Varying a minibinder against a DUF1330 protein

The target is a DUF1330 domain-containing protein from Pseudomonadota, possibly just one domain of it: MAAWLVVTAHLKDREAFMSCGYAQAAADALISYGGTYVVRAPGGTVLEGEGKDGGSIVVSEWPDRAAALAFWNSPEYSSAKVLREGLADITVTLVGT

The starting binder has 86 residues: MSEAEIIAELREYVKNNAGKLKRSLKQEADWQLVENGEPDASDAKHRAMIADLMRRVLEIIFERHGVKMDKFDEVAKESIEIVLAQ

Predicted structure:
Amino acid sequence: MAAWLVVTAHLKDREAFMSCGYAQAAADALISYGGTYVVRAPGGTVLEGEGKDGGSIVVSEWPDRAAALAFWNSPEYSSAKVLREGLADITVTLVGT
Amino acid sequence: MSEAEIIAELREYVKNNAGKLKRSLKQEADWQLVENGEPDASDAKHRAMIADLMRRVLEIIFERHGVKMDKFDEVAKESIEIVLAQ
Repeated sequence: MAAWLVVTAHLKDREAFMSCGYAQAAADALISYGGTYVVRAPGGTVLEGEGKDGGSIVVSEWPDRAAALAFWNSPEYSSAKVLREGLADITVTLVGT
Repeated sequence: MSEAEIIAELREYVKNNAGKLKRSLKQEADWQLVENGEPDASDAKHRAMIADLMRRVLEIIFERHGVKMDKFDEVAKESIEIVLAQ
């Protein structure tokens, strides 16, 4: 039983995104809630379907869905999300049990 | 749960997950070094960053559980040693 948070991000302002503190704050929170990064890769290529090349893919692994949601809804991650507001187009999908 | 019981559980978690923790902390340290223009940083710099990251993670956990910080340095030093030994 495992769960994954699957993130696709297209940065609108790369320098602002990298300097706003989101990436570090999100990582600190994620690790403190027991998550592990399993994919962290820029420059995605769309092989089929509608989508835009160049997206960054981030996948984190969790012991179960409840752990992933605890992180997602945490005060620490909620504060981190504010830092990146308006700086990227982001889709987050939770899969697993 | 008492503060002592919370700290004991945290120590067991670190012991049982030390390899996973090191991989996650190293991945993040490596990424930050690249972002900061230091992709060829020394091993000592990498280990120092892993230690700093582990301390920040533990601060969050202590705050989350309302654990007093008077034991923090002892727990952090122990946890960092366990993780870096992986």

The site combines helical target residues, including M18, D28, I31 and S32, with strand residues such as Y37 and R40. Two binder helices lie against it. Nothing here is measured in a lab: both structures and outcomes are computed predictions. Each round compares one binder replacement with the working design, the best sequence so far.

Round 1. Which binds more strongly, V57->L or the working design? Prediction: the working design. On helix 2, either side chain rests against target I31 and S32. With leucine, however, binder W31 and E35 lose touch with target M18, suggesting that extra bulk here shifts the neighbouring helix.

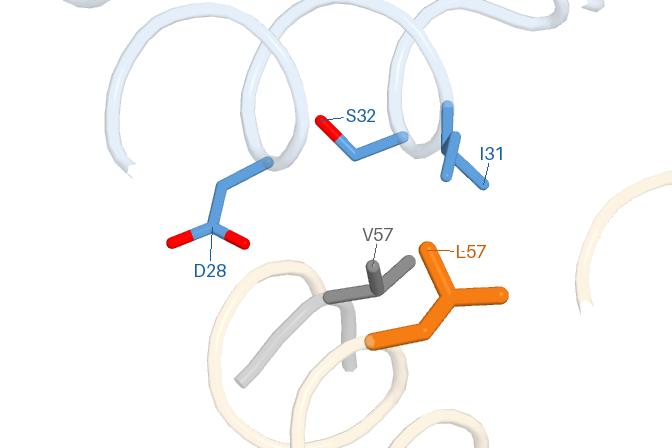
V57->L beside target D28, I31 and S32, with the old side chain gray, the new one orange and target residues blue. Only one of the repeated predictions is pictured each time, with dashes for its possible hydrogen bonds; the text goes by what most predictions agree on, which may be fewer bonds.

Round 2. If E28->M were built, would it beat the working design? Prediction: probably not; it would fall short. This helix 1 glutamate forms a salt bridge with target R40. Methionine touches target A23, A27 and Y37, but the broader packing apparently cannot make up for the lost charge pair.

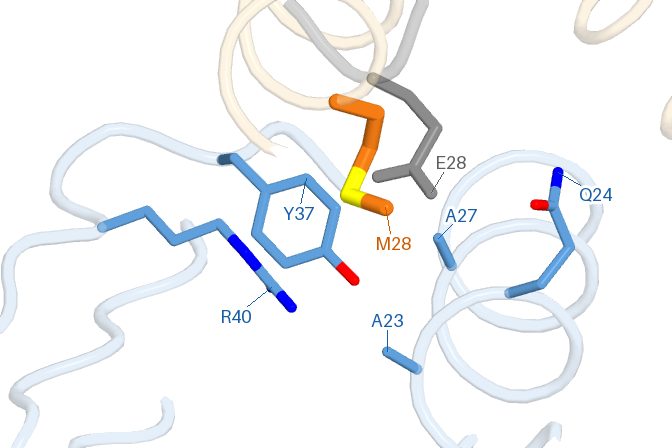
E28->M with target A23, Q24, A27, Y37 and R40.

Round 3. Is L25->Y likely to harm binding? Prediction: yes, likely harmful. Tyrosine keeps leucine's contact from helix 1 to target I31, while hydrogen bonds elsewhere rearrange. The larger ring may fit less comfortably against that aliphatic side chain.

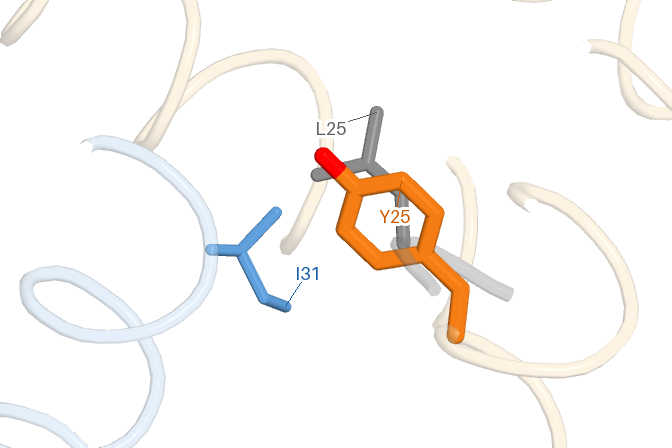
L25->Y beside target I31.

Round 4. How does W31->D rank against the working design? Prediction: the working design binds far more strongly. The helix 1 tryptophan lies against target M18, A23 and R40, and with aspartate the binder cannot be placed reliably. A small, charged group probably cannot cover the surface that the broad ring does.

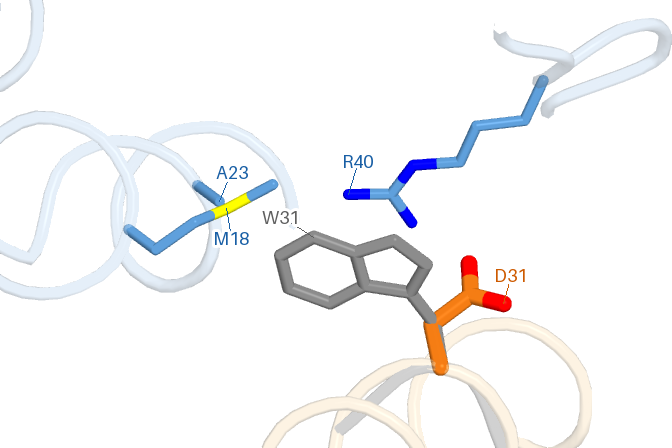
W31->D laid onto the earlier pose, with target M18, A23 and R40.

Round 5. Would a binder carrying R56->D outdo the working design? Prediction: probably not; they would be even. Arginine on helix 2 touches target Q24 and forms a salt bridge with target D28. Aspartate hydrogen-bonds to the glutamine but brings two negative charges close together. The bridge seems dispensable, or the new bond compensates.

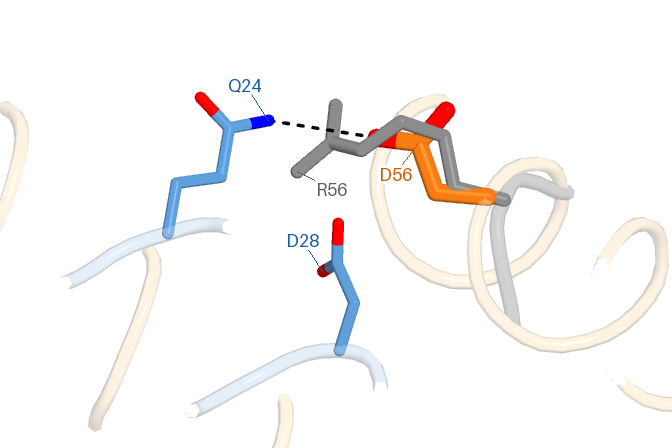
R56->D with target Q24 and D28.

Round 6. Should we expect R56->P to hurt binding? Prediction: yes, severely. Arginine's contacts with target Q24 and D28 give way to an uncertain binding arrangement. Since aspartate is tolerated here, the likely cause is the backbone: proline lacks the amide hydrogen a helix needs and tends to kink it.

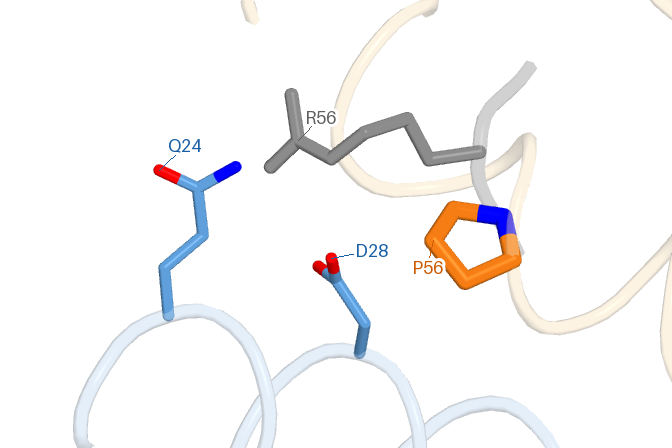
R56->P laid onto the earlier pose, with target Q24 and D28.

Round 7. Which holds the target better, V57->T or the working design? Prediction: the working design. Threonine resembles valine in shape and still meets target I31 and S32, but swaps a methyl for a hydroxyl. Together with the leucine result, this suggests the position needs something both compact and nonpolar.

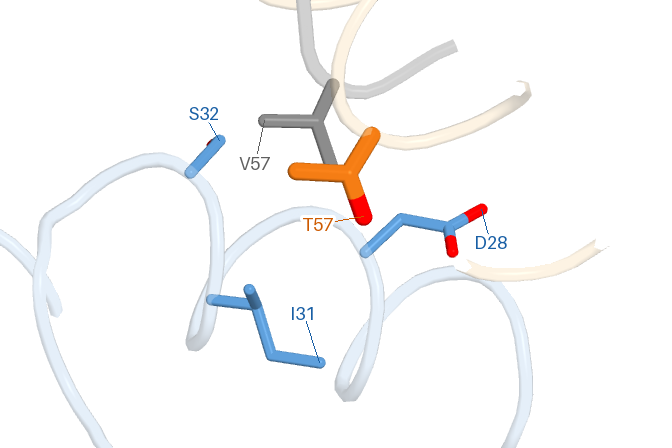
V57->T with target D28, I31 and S32.

Round 8. Assuming I60->V were made, would it beat the working design? Prediction: probably not; expect a tie. Isoleucine on helix 2 reaches target D28, S32 and E76. Valine, one carbon smaller, keeps the last two contacts, so the first appears to contribute little.

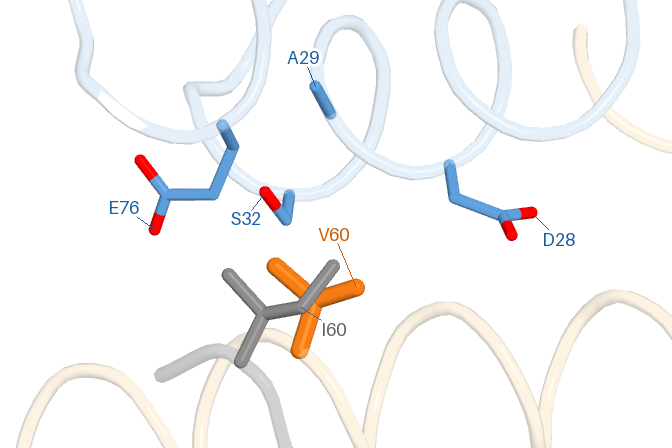
I60->V with target D28, A29, S32 and E76.

Round 9. Is E28->S likely to damage binding? Prediction: yes, badly. Glutamate pairs with target R40 and touches target A27, whereas the serine variant yields no trustworthy complex. Serine offers neither the charge nor methionine's packing surface, which may explain the steeper fall.

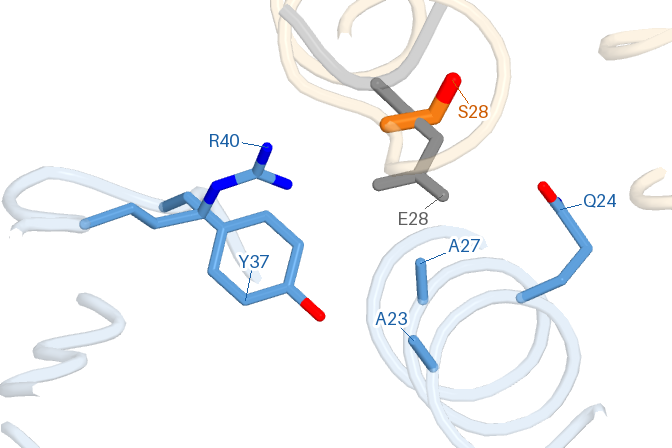
E28->S with target A23, Q24, A27, Y37 and R40.

Round 10. Between Q27->A and the working design, which binds more strongly? Prediction: the variant appears stronger. Glutamine on helix 1 only grazes target Y37, while alanine settles against it, and binder R23 and S24 gain hydrogen bonds to that tyrosine's backbone. A small side chain may let the helix sit better against the strand. The working design adopts Q27->A.

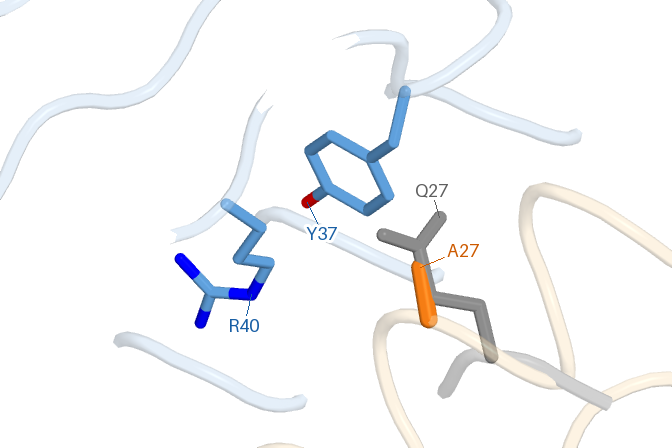
Q27->A with target Y37 and R40.

Round 11. If W31->E were built, would it surpass the working design? Prediction: probably not; it would fall far short. Without the ring against target M18, A23 and R40, the binder's placement is again unreliable. Glutamate is longer than aspartate, but presumably just as poor a substitute for a large hydrophobic surface.

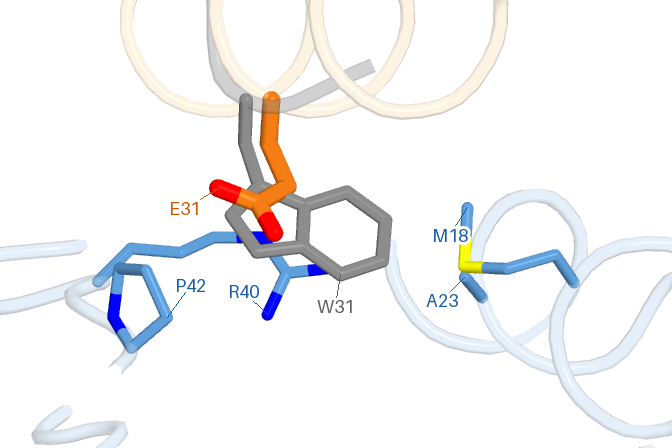
W31->E laid onto the earlier pose, with target M18, A23, R40 and P42.

Round 12. Is E35->M likely to harm binding? Prediction: no, likely beneficial. This helix 1 glutamate touches target M18 and forms a salt bridge with target R14. Methionine lies against target M18 and P42, with a backbone hydrogen bond in place of the bridge. Binder W31 also gains contacts with target A41 and P42 and a hydrogen bond to target S56. Nonpolar packing seems to suit this patch, and E35->M is carried forward.

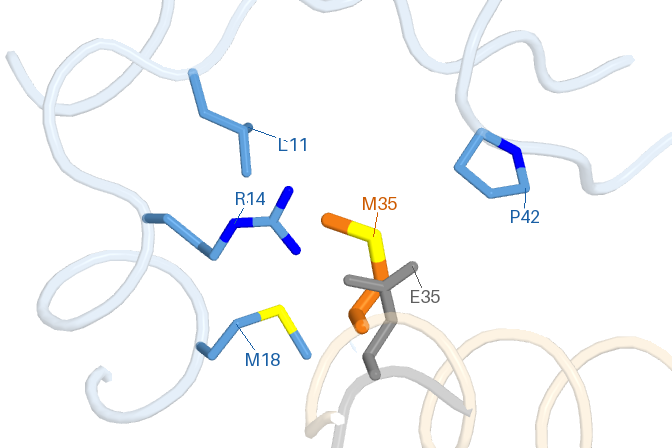
E35->M with target L11, R14, M18 and P42.

Round 13. Which is the stronger binder, A27->S or the working design? Prediction: the working design. Alanine now only brushes target Y37 and R40, and serine brushes just the tyrosine. Binder S24 loses its packing and hydrogen bond there, turning to target T36. With glutamine also trailing alanine, the position seems to prefer a small, nonpolar group.

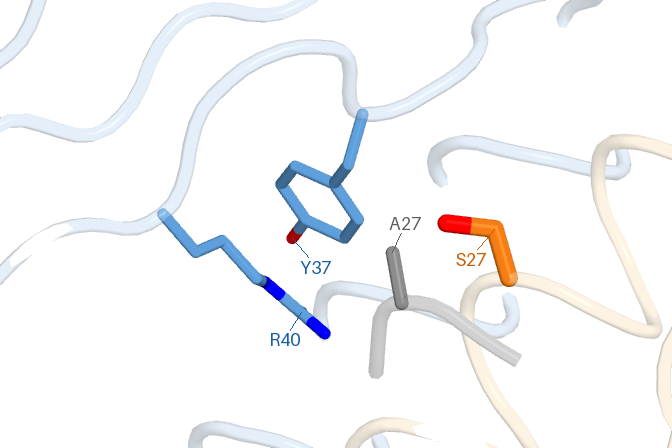
A27->S with target Y37 and R40.

Round 14. Would L25->F, once built, beat the working design? Prediction: probably not; it would fall short. Phenylalanine meets target I31 as leucine does, but binder L53 loses contact with target D28. Both aromatic replacements fare worse, pointing to ring bulk or shape as the likely problem.

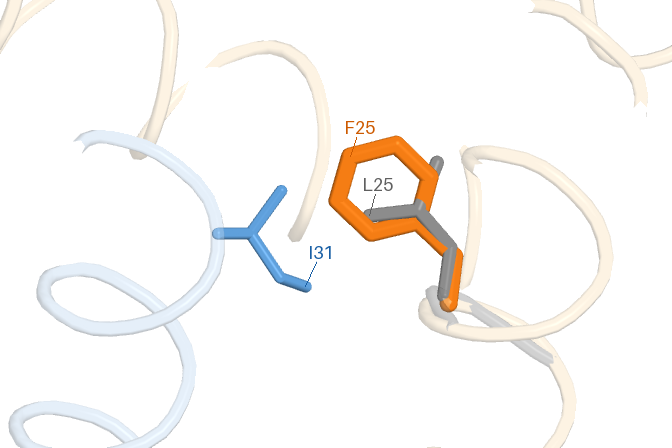
L25->F beside target I31.

Round 15. Is R64->N likely to weaken binding? Prediction: no, likely neutral. Arginine on helix 2 hydrogen-bonds to target S32, touches target Y33 and pairs with the charge of target E76. Asparagine instead hydrogen-bonds to the latter two, apparently an even trade. The working design keeps arginine.

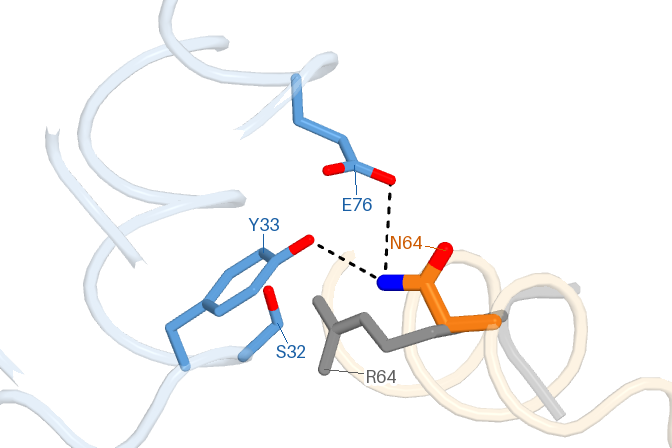
R64->N with target S32, Y33 and E76.

Round 16. How does N36->F rank against the working design? Prediction: the working design binds more strongly. Asparagine on helix 1 hardly reaches target M18. Phenylalanine makes fuller contact, but binder W31 loses its hydrogen bond to target S56, so the added ring may disturb a more valuable interaction.

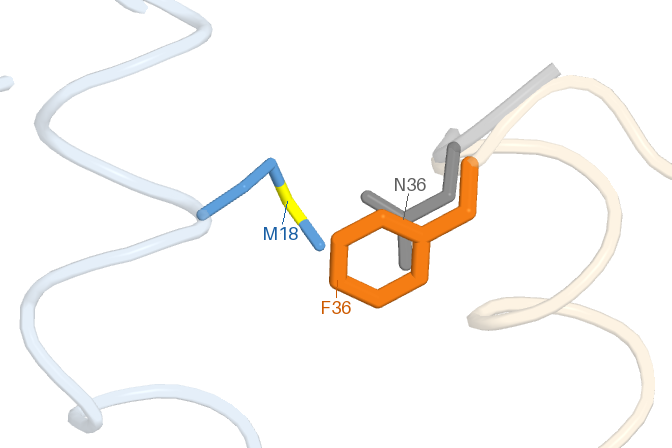
N36->F beside target M18.

Round 17. Would I60->V beat the working design as it now stands? Prediction: probably not; they would again be even. Valine keeps target S32 and E76, while binder positions 53, 57 and 60 all lose contact with target D28. Packing around that aspartate seems to matter little, and isoleucine stays.

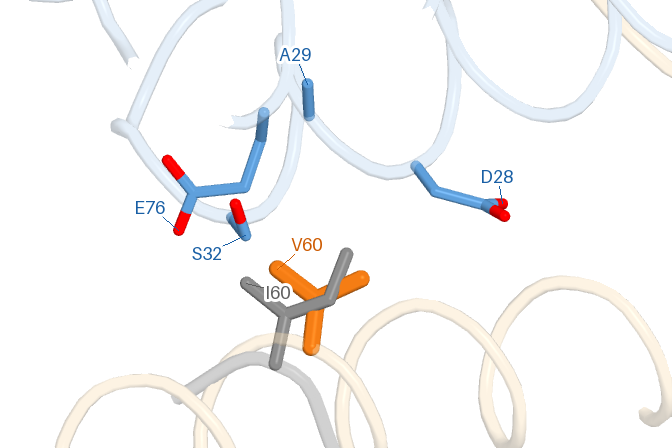
I60->V with target D28, A29, S32 and E76.

Round 18. Is L53->G likely to hurt binding? Prediction: no, likely beneficial. Leucine on helix 2 presses against target D28, which glycine scarcely touches, and binder R56 gains a hydrogen bond to target Q24. Removing a greasy group beside a charge may help, although glycine usually destabilizes helices and the contacts do not fully explain the gain. L53->G is kept.

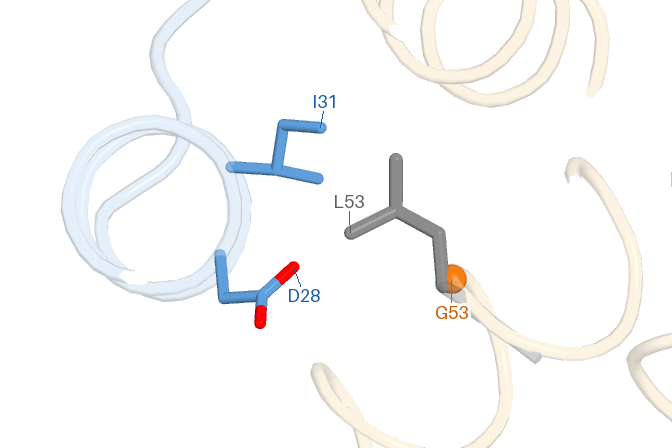
L53->G with target D28 and I31.

The best design overall combines Q27->A, E35->M and L53->G. It has a confidently modelled interface and is predicted to bind far better than the start.

Its sequence is: MSEAEIIAELREYVKNNAGKLKRSLKAEADWQLVMNGEPDASDAKHRAMIADGMRRVLEIIFERHGVKMDKFDEVAKESIEIVLAQ

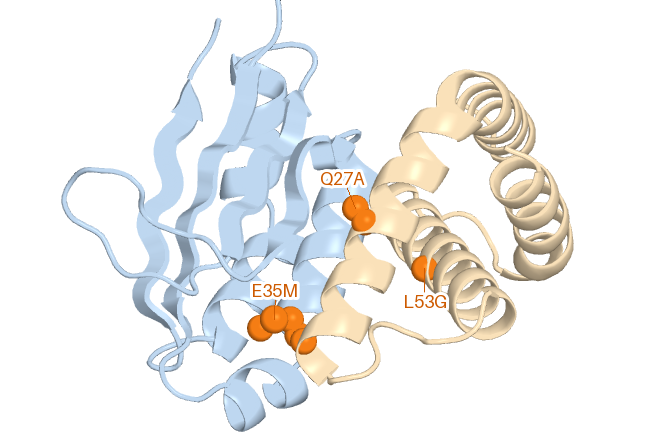
The final complex, with the target pale blue, the binder pale orange and side chains that differ from the start as orange spheres.

What does this target want from a binder? The predictions favor an interface carried by helix 1, with tryptophan at 31 spread across target M18, A23, R40 and P42, and glutamate at 28 paired with target R40. They also favor methionine at 35 against target M18 and P42, and a small, nonpolar alanine at 27 beside target Y37. Around target I31, the preferred side chains are aliphatic: leucine at binder position 25 and valine at 57.

The rest of helix 2 looks more forgiving, accepting aspartate at 56, valine at 60 or asparagine at 64, and preferring glycine to leucine at 53. The predictions argue against acidic residues at binder position 31, losing the charge at 28, proline at 56, aromatic rings at 25 or 36, polar groups at 27, and added bulk or polarity at 57.